The target is an antibiotic biosynthesis monooxygenase from Gammaproteobacteria: MLTIMATLKVKPEYLSEYLLLAKELTRETFGKRKGCLAYSFLQQRDNPTQFVLYEQWDSQDTLNHHIQWLIEKLGPAKPDGFLPQKLMDMYQDGHVNYYRVME

The starting antibody Fv, with heavy (HC) and light (LC) chains each numbered sequentially: VH: EVQLVESGGGLVQPGRSLTLSCGASGFTFSKYDMHWVRQAPGKGLEWVSGIRKDAKKKGYADSVKGRFIISRDNAKNSLYLHMRSLTAEDTALYYCAKDLSWLPSPHFRLFYWGQGTLVTVSS VL: QSVLTQPPSVSAAPGQKVAISCSGSTSEVEDGPFSWYQQFPGTAPKLLLYDNTMRPSGIPDRFSGSKSGTSATLGITGLQTGDEAVYFCSTSDDPNLYILFGGGTKLTVL

Co-folded model of the target and the binder:
């Protein structure tokens, strides 16, 4: 099981577009995509361009399939990225951490 | 266009020190984790060292721990490998390599590689 | 210590298919996804596959990957003489920034 926290800073000029996209991706992913156990965009209350994407996937393979679906939906990735360039262009900065769930 | 250009290799005697440099261009260097990978003549790939984008975490292969120091200067778009107490086993082509994405992951995917700089340790 | 074992060489005719295996022996190998690199003589390695199955842009779909337990496989179909190279598997250990490479497999296209 993969547990992922992506800390993401959205460029201010993309904020309105990103909010719409985040709502659409949430609706189409959580409860819909095979292997998706959690999928939530969280906006920081005091810093509206700062987000966390919280995800859980049952395997690397189901996450890979979801990334391919994102490419089909949003367009191709560039060589120095694995996510759709349309999405990567909205971000100013970010990092991704993987977690183990403690019982 | 992404470019990684290694320099500082050469012939050096055992026990001496050498510093390798890697100049980066065509991308925002400060956003990416960076690595050194070496290849002895006719041999396979050996990871040497890695450094996080903010330089707060560094990793080393057991074969170089205590002898090699990785560093970076994000203002100069430069990666360094400071090598001390060199031995014949350190003879290799040294590659500078960049992760696939500026969204770093625990699973490193070395997408861009330089052409390497040759270090020969011989008496 | 962790080791990734690859066959030293494989061969097949043009137009055929080949599978290159990569086997690990530790829990880090079981938990970590695999990458694959292609290296032609006198050149830097090139990333072919990452996260077990993902192809970077520009890598044709005749290159494919899979993982089962501690074993990974690189599949190449429609072999071309230009595919003659050494192929390395790789996995990583995040807490230590550690990357492990297999010994490499030389592919000969006869």

All structures and outcomes here are computed rather than measured, with each verdict on binding drawn from the score of a predicted interface.

Q: What do W102R and H107P, both in HC CDR3, do to the starting design?

A: The mutant is inferior by the score. HC Trp102 spreads across target Met88, Tyr91, Asp93 and Gly94, whereas arginine only grazes Met88. HC Pro107 loses histidine's faint contact with target Gln60, and HC Ser101 leaves target Phe82. Reduced packing may explain the result, but either replacement could be responsible.

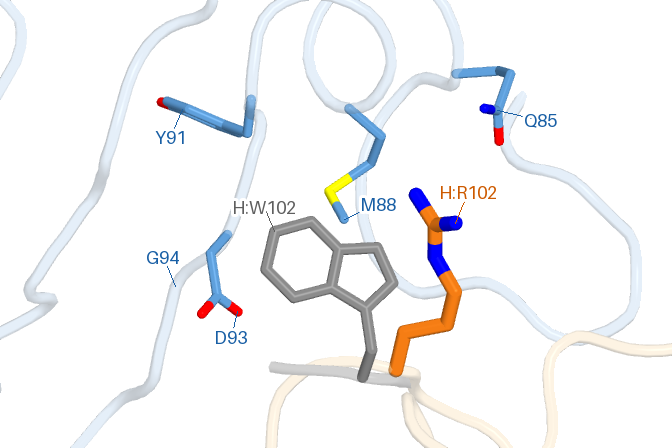
HC W102R is shown with the old side chain gray, the new one orange, and target residues including Met88, Tyr91 and Asp93 blue. Each close-up shows one of several predicted models, with close polar atoms joined by dashes; the text goes by what most predictions agree on, which may be fewer bonds.

Q: How does the starting design fare with HC Y32F in CDR1, HC H107F and the framework replacement LC Y50E?

A: These are predicted to be very damaging. The mutant cannot be placed reliably on the target. LC Tyr50 originally rests against target Phe82, a nonpolar ring that glutamate would probably suit poorly, although the HC replacements may also contribute.

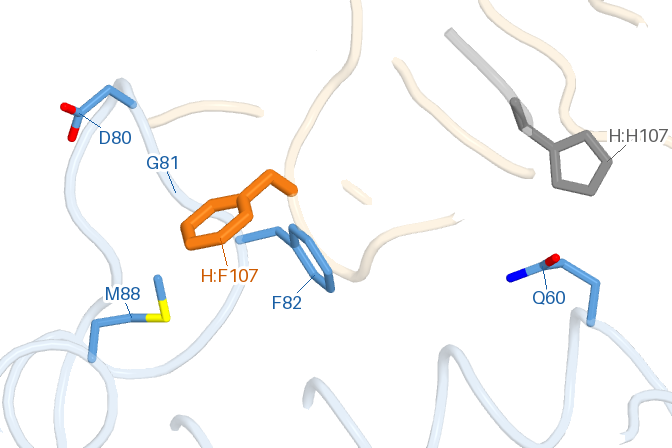
HC H107F is overlaid on the earlier pose, with target Gln60, Phe82 and Met88.

Q: What about HC F111L in CDR3, together with LC D31Q in CDR1 and LC Y50D?

A: They are predicted to destabilize the complex. The new pose is uncertain, so only the old contacts offer clues. Neutral glutamine cannot reproduce the salt bridge from LC Asp31 to target Arg100, and target Phe82 again loses an aromatic partner. HC Phe111 had only marginal contact to lose.

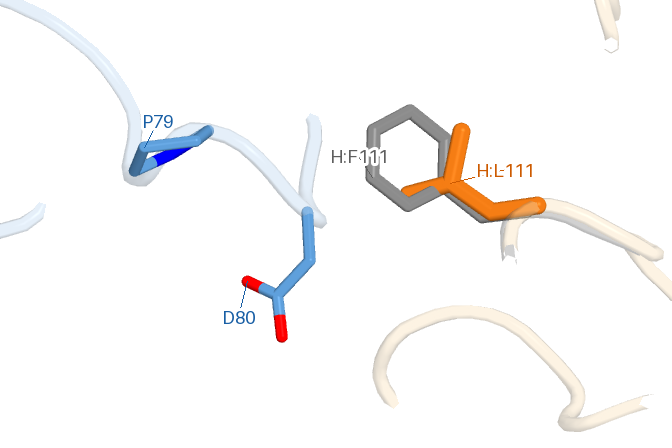
HC F111L appears beside target Pro79 and Asp80.

Q: What follows from L100F and R109Y in HC CDR3, plus S57G in LC CDR2?

A: The combination is predicted to be tolerated, leaving the start as the running best. HC Phe100 keeps leucine's contacts with target Asp80 and Phe82 and adds Gly81, while HC Tyr109 loses arginine's light touch on target Phe82. LC Gly57 exchanges packing against target Pro79 for a hydrogen bond between backbones. The gains and losses may cancel.

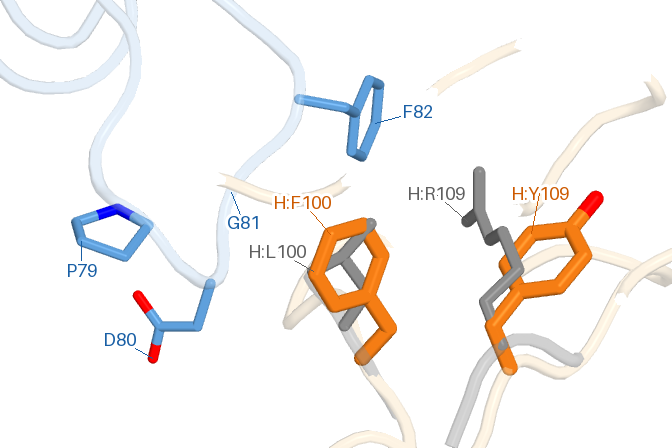
HC L100F and R109Y are shown with the target loop from Pro79 to Phe82.

Q: What does HC L103F, in CDR3, do alone?

A: It is about level with the running best by the score. The ring retains target Leu8, Gly94 and Val96 and reaches Leu83, but gives up Met88 and His95. The salt bridge between LC Asp31 and target Arg100 also disappears. This largely nonpolar patch seems to accept extra bulk without rewarding it, and leucine stays.

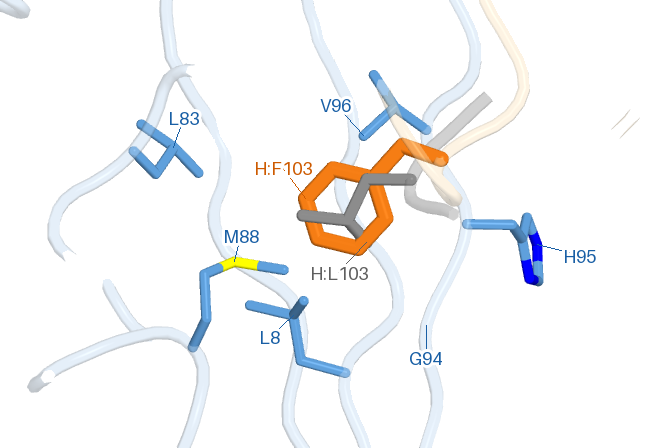
HC L103F is drawn among target Leu8, Leu83, Met88 and Val96.

Q: How do HC P106E and F111N in CDR3 perform alongside LC P33V in CDR1?

A: The mutant is superior by the score and becomes the running best. LC Val33 sits against target Gln60, which proline only brushed. HC Glu106 makes looser contact with target Tyr98 than proline did, and HC Asn111 remains at the fringe of target Pro79 and Asp80. Elsewhere, HC Tyr32 gains a hydrogen bond to target Asp80, and HC Leu100 reaches target Gly81. Removing two prolines may let the loops settle differently, but no single replacement can be credited.

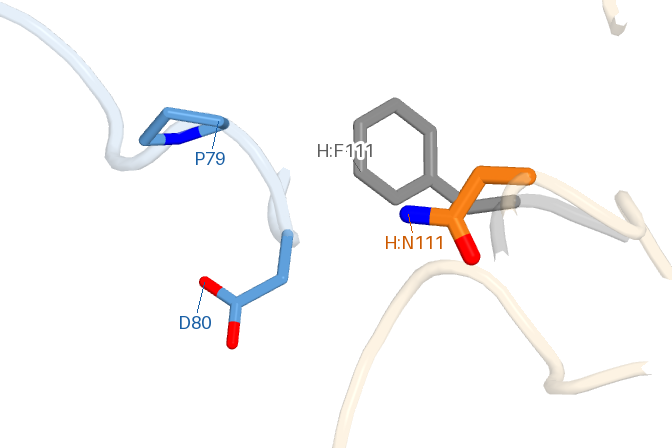
HC F111N is shown near target Pro79 and Asp80.

Q: On this background, what is the effect of HC R109Y with M54H in LC CDR2?

A: The pair is predicted to destabilize the complex greatly. No dependable pose emerges. LC Met54 lies along a target helix at Asn64, Ile67 and Gln68, where a rigid, polar histidine may fit less well than flexible methionine. HC R109Y appeared in a tolerated mutant earlier, which casts suspicion on LC M54H, though the backgrounds differ.

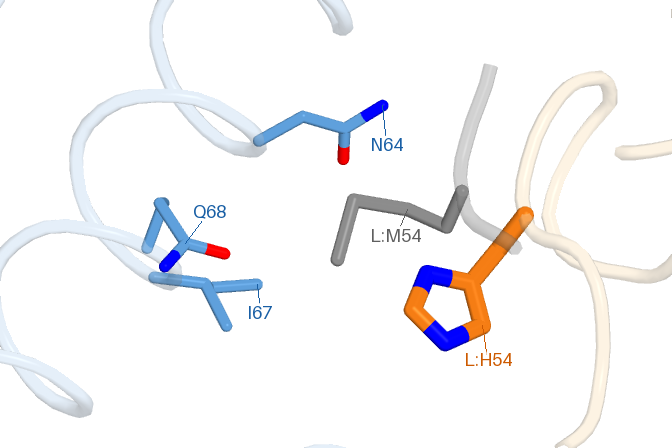
LC M54H appears with target Asn64, Ile67 and Gln68.

Q: What happens when HC CDR3 takes L100D, L103K and E106D?

A: They are predicted to be tolerated, and the running best is unchanged. HC Asp100 keeps only target Phe82, HC Lys103 merely skims target Val96, and HC Asp106 has no lasting contact. Polar links from HC Tyr32 and Lys53 to target Asp80 and Asp93 also go. New packing may compensate, as HC Trp102, Pro104 and Arg109 engage target Leu8, Tyr98 and Phe82, respectively.

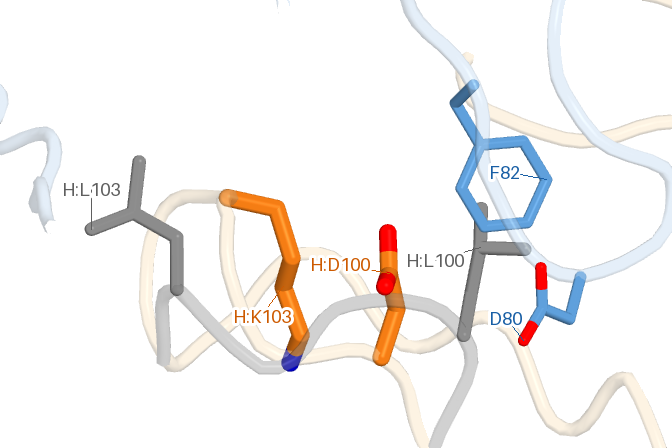
HC L103K and L100D are shown with target Asp80 and Phe82, the old binder superimposed on the new pose.

Q: How does the single replacement T53L in LC CDR2 fare?

A: It is far inferior by the score. LC Thr53 forms a hydrogen bond with target Asn64. Leucine still touches that residue, but it is bulkier and has no hydroxyl to offer the amide. Nonpolar contact is apparently a poor substitute here.

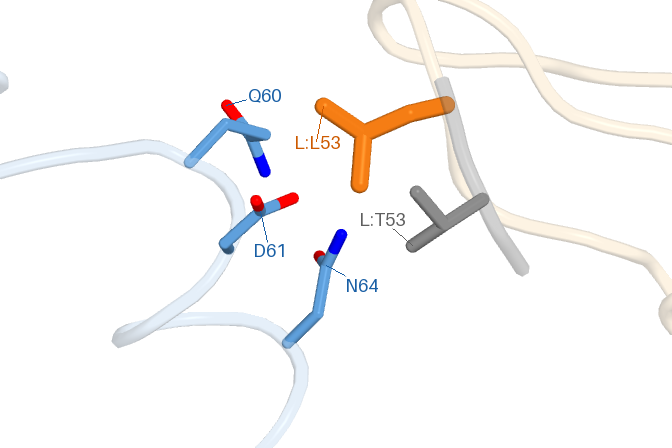
LC T53L is drawn beside target Gln60, Asp61 and Asn64.

Q: What comes of pairing HC R109I with LC V33Y?

A: Severe damage is predicted. The model finds no trustworthy placement for the mutant. Tyrosine may be too large for the spot where LC Val33 meets target Gln60, while isoleucine removes a flexible, charged side chain at the edge of target Phe82. Their effects cannot be separated.

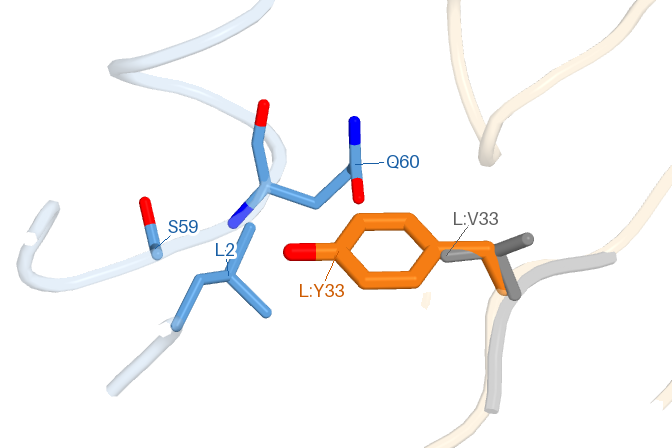
LC V33Y is laid onto the earlier pose, near target Leu2, Ser59 and Gln60.

Q: How does the single replacement LC T53S fare?

A: It is predicted to stabilize the complex and is carried forward. Serine preserves the hydrogen bond to target Asn64 while shedding threonine's methyl group. The contacts alone do not explain the gain, but taken with the leucine result, it suggests that a small hydroxyl side chain fits best against this helix.

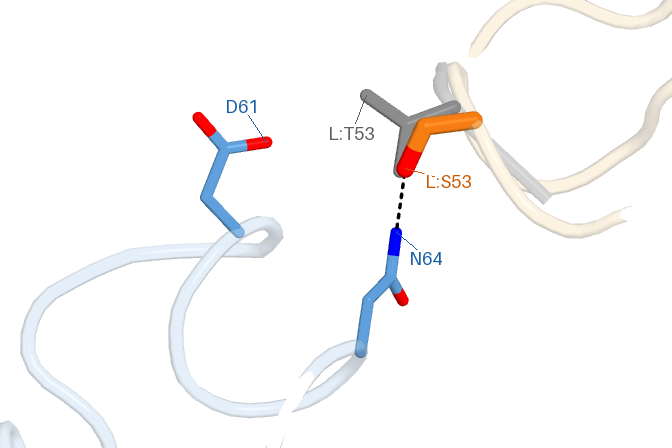
LC T53S is drawn beside target Asp61 and Asn64.

Q: What do HC Y32H, P104L and R109G do to the new running best?

A: They make it far inferior by the score. The resulting pose is unreliable, but all three original residues touch the target. HC Tyr32 hydrogen-bonds to target Asp80, and HC Arg109 leans on target Phe82. In CDR3, HC Pro104 rests on target His95 and forms a backbone hydrogen bond with target Val96. Losing proline and adding glycine could also loosen that loop.

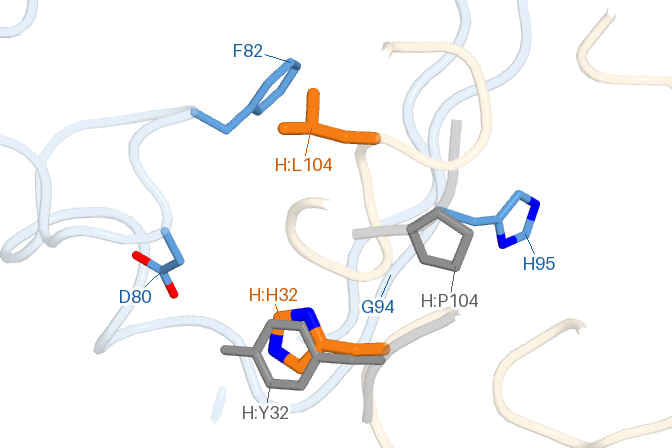
HC P104L and Y32H are overlaid on the earlier pose, with target Asp80, Phe82, Gly94 and His95.

Q: What is the outcome of HC K53T in CDR2, combined with HC E106D and R109N?

A: The mutant is predicted to be strongly destabilized in its complex. HC Asp106 keeps contact with target Tyr98 and adds a hydrogen bond to its backbone. However, HC Thr53 loses lysine's salt bridge to target Asp93, and HC Asn109 no longer reaches target Phe82. Losing those long, positive side chains plausibly outweighs the new bond.

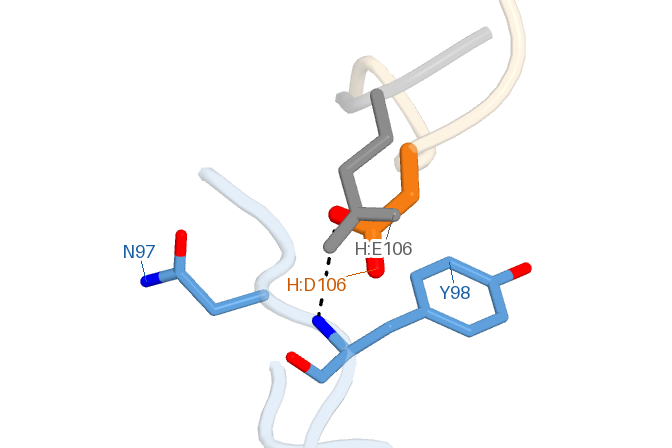
HC E106D appears with target Asn97 and Tyr98.

Q: What does N52Y in LC CDR2 do alone?

A: It is predicted to be highly damaging. Tyrosine presses against target Gln60, which asparagine scarcely reached, and HC Trp102 gains contact with target Gly94. These additions do not explain the decline, and they show that more contact need not mean a better design.

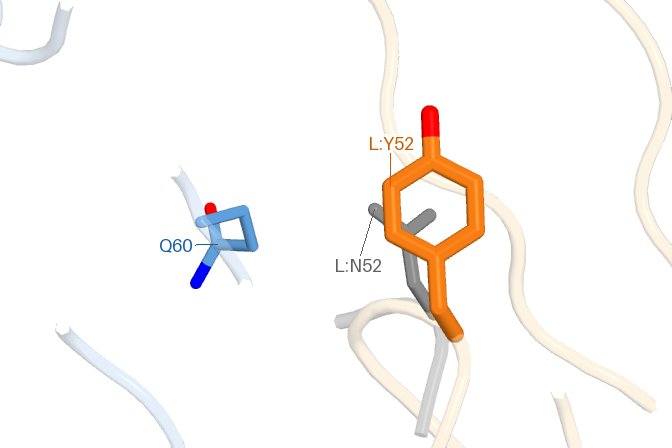
LC N52Y is shown next to target Gln60.

Q: How does HC W102R perform when paired with LC D31E?

A: The pair is predicted to be advantageous, and both replacements join the running best. HC Arg102 gives up tryptophan's contacts with target Tyr91, Gln92 and Asp93, but lies against Met88 and hydrogen-bonds to its backbone. The longer LC Glu31 maintains the salt bridge to target Arg100, while LC Met54 loses target Gln68. Since HC W102R also featured in an inferior mutant with HC H107P, its value may depend on its neighbors, or the accompanying replacements may drive both results.

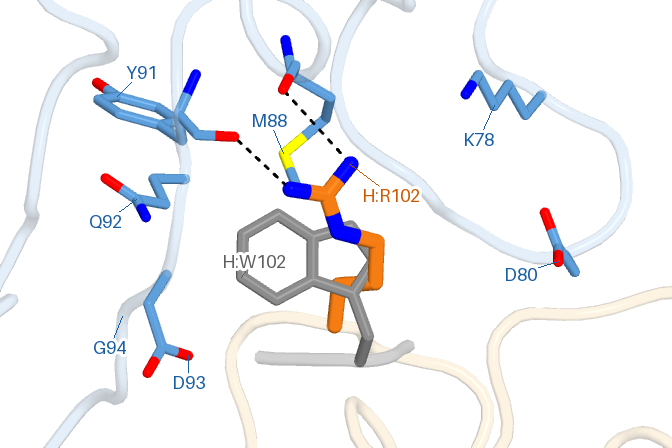
HC W102R is drawn with target Met88, Tyr91, Gln92 and Asp93.

Q: What is the effect of S105G in HC CDR3?

A: By the score, it is far inferior to the running best. HC Ser105 nestles against target Val96, which glycine hardly touches, and HC His107 loses its hydrogen bond to target Tyr98. Glycine's backbone freedom may unsettle this stretch, spreading the effect beyond the missing side chain.

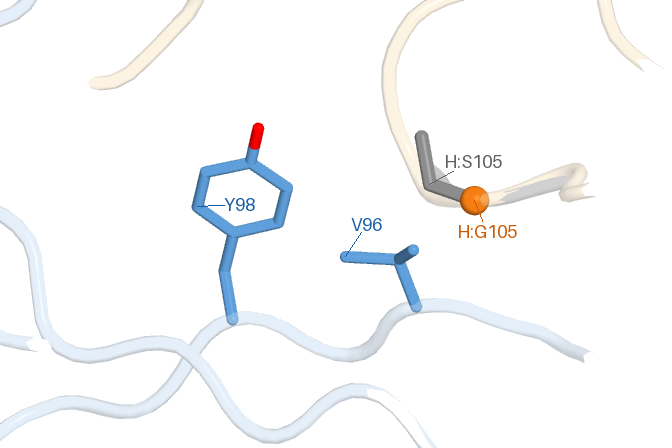
HC S105G appears beside target Val96 and Tyr98.

Q: What does HC L103F do now that its neighbor is HC Arg102?

A: It is again predicted to be tolerated, and is not kept. Phenylalanine holds target Leu8, Met88 and Gly94 and extends to Tyr91 and Asp93. HC Glu106 gains packing against target Tyr98, but HC Lys53 loses its hydrogen bond to the backbone of target Gly94. The exchange appears roughly even.

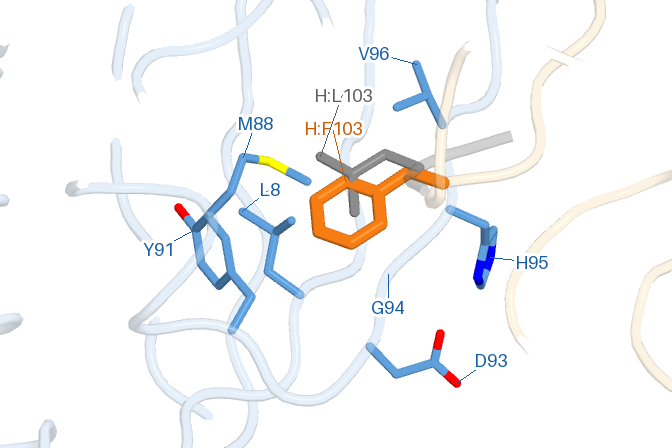
HC L103F is shown among target Leu8, Met88, Tyr91, Asp93 and Gly94.

Q: What results from HC S105G and H107P, together with D93V in LC CDR3?

A: They are predicted to destabilize the complex substantially. HC Gly105 makes only glancing contacts, and HC Pro107 touches target Tyr98 without histidine's hydrogen bond. HC Lys31 and Lys53 lose their bonds to the target backbone at Gln92 and Gly94. Gains elsewhere, including a salt bridge from HC Lys98 to target Asp80, evidently fall short. LC position 93 has no persistent contact before or after. HC S105G was damaging alone and could account for much of this result.

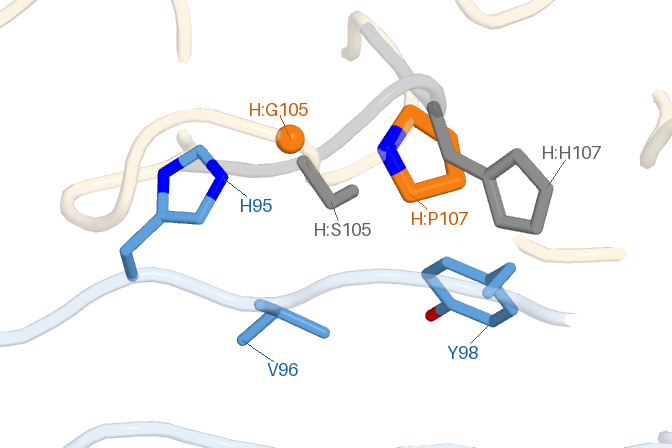
HC S105G and H107P are drawn with target His95, Val96 and Tyr98.

The overall best design is far superior to the start by the score, and its interface is predicted with confidence. It carries HC W102R, P106E and F111N with LC D31E, P33V and T53S: VH: EVQLVESGGGLVQPGRSLTLSCGASGFTFSKYDMHWVRQAPGKGLEWVSGIRKDAKKKGYADSVKGRFIISRDNAKNSLYLHMRSLTAEDTALYYCAKDLSRLPSEHFRLNYWGQGTLVTVSS VL: QSVLTQPPSVSAAPGQKVAISCSGSTSEVEEGVFSWYQQFPGTAPKLLLYDNSMRPSGIPDRFSGSKSGTSATLGITGLQTGDEAVYFCSTSDDPNLYILFGGGTKLTVL

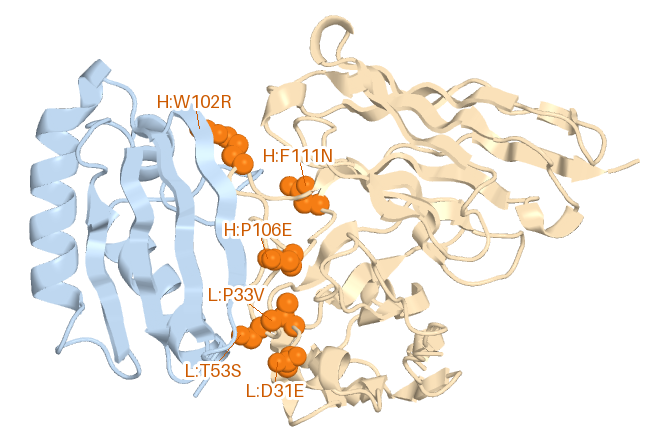
The whole final complex shows the target in pale blue and the binder in pale orange, with side chains that differ from the start as orange spheres.

The predictions favor a binder whose HC CDR3 follows the target strand from Gly94 to Tyr98. Leucine or phenylalanine suits HC position 103, near target Leu8 and Met88, although lysine is tolerated in one combination. HC Pro104 and Ser105 hold target His95 and Val96, while polar HC Glu106 and His107 hydrogen-bond to target Asn97 and Tyr98. HC Arg102 can bond to the backbone of target Met88.

Around this core, the favored design meets target Phe82 with HC Leu100, Ser101 and Arg109 and the aromatic LC Tyr50, and offers target Asp80 a hydrogen bond from HC Tyr32. It pairs positive HC Lys53 with target Asp93 and acidic LC Glu31 with target Arg100. Along the target helix from Gln60 to Ile67, the models prefer compact LC Val33, a small hydroxyl at LC position 53 and flexible LC Met54.

The clearest things to avoid, each tested alone, are glycine at HC position 105, tyrosine at LC position 52 and leucine at LC position 53. Acidic residues at LC position 50 and replacements of HC His107 or Tyr32 also look unfavorable, though that evidence comes only from mutants with several changes.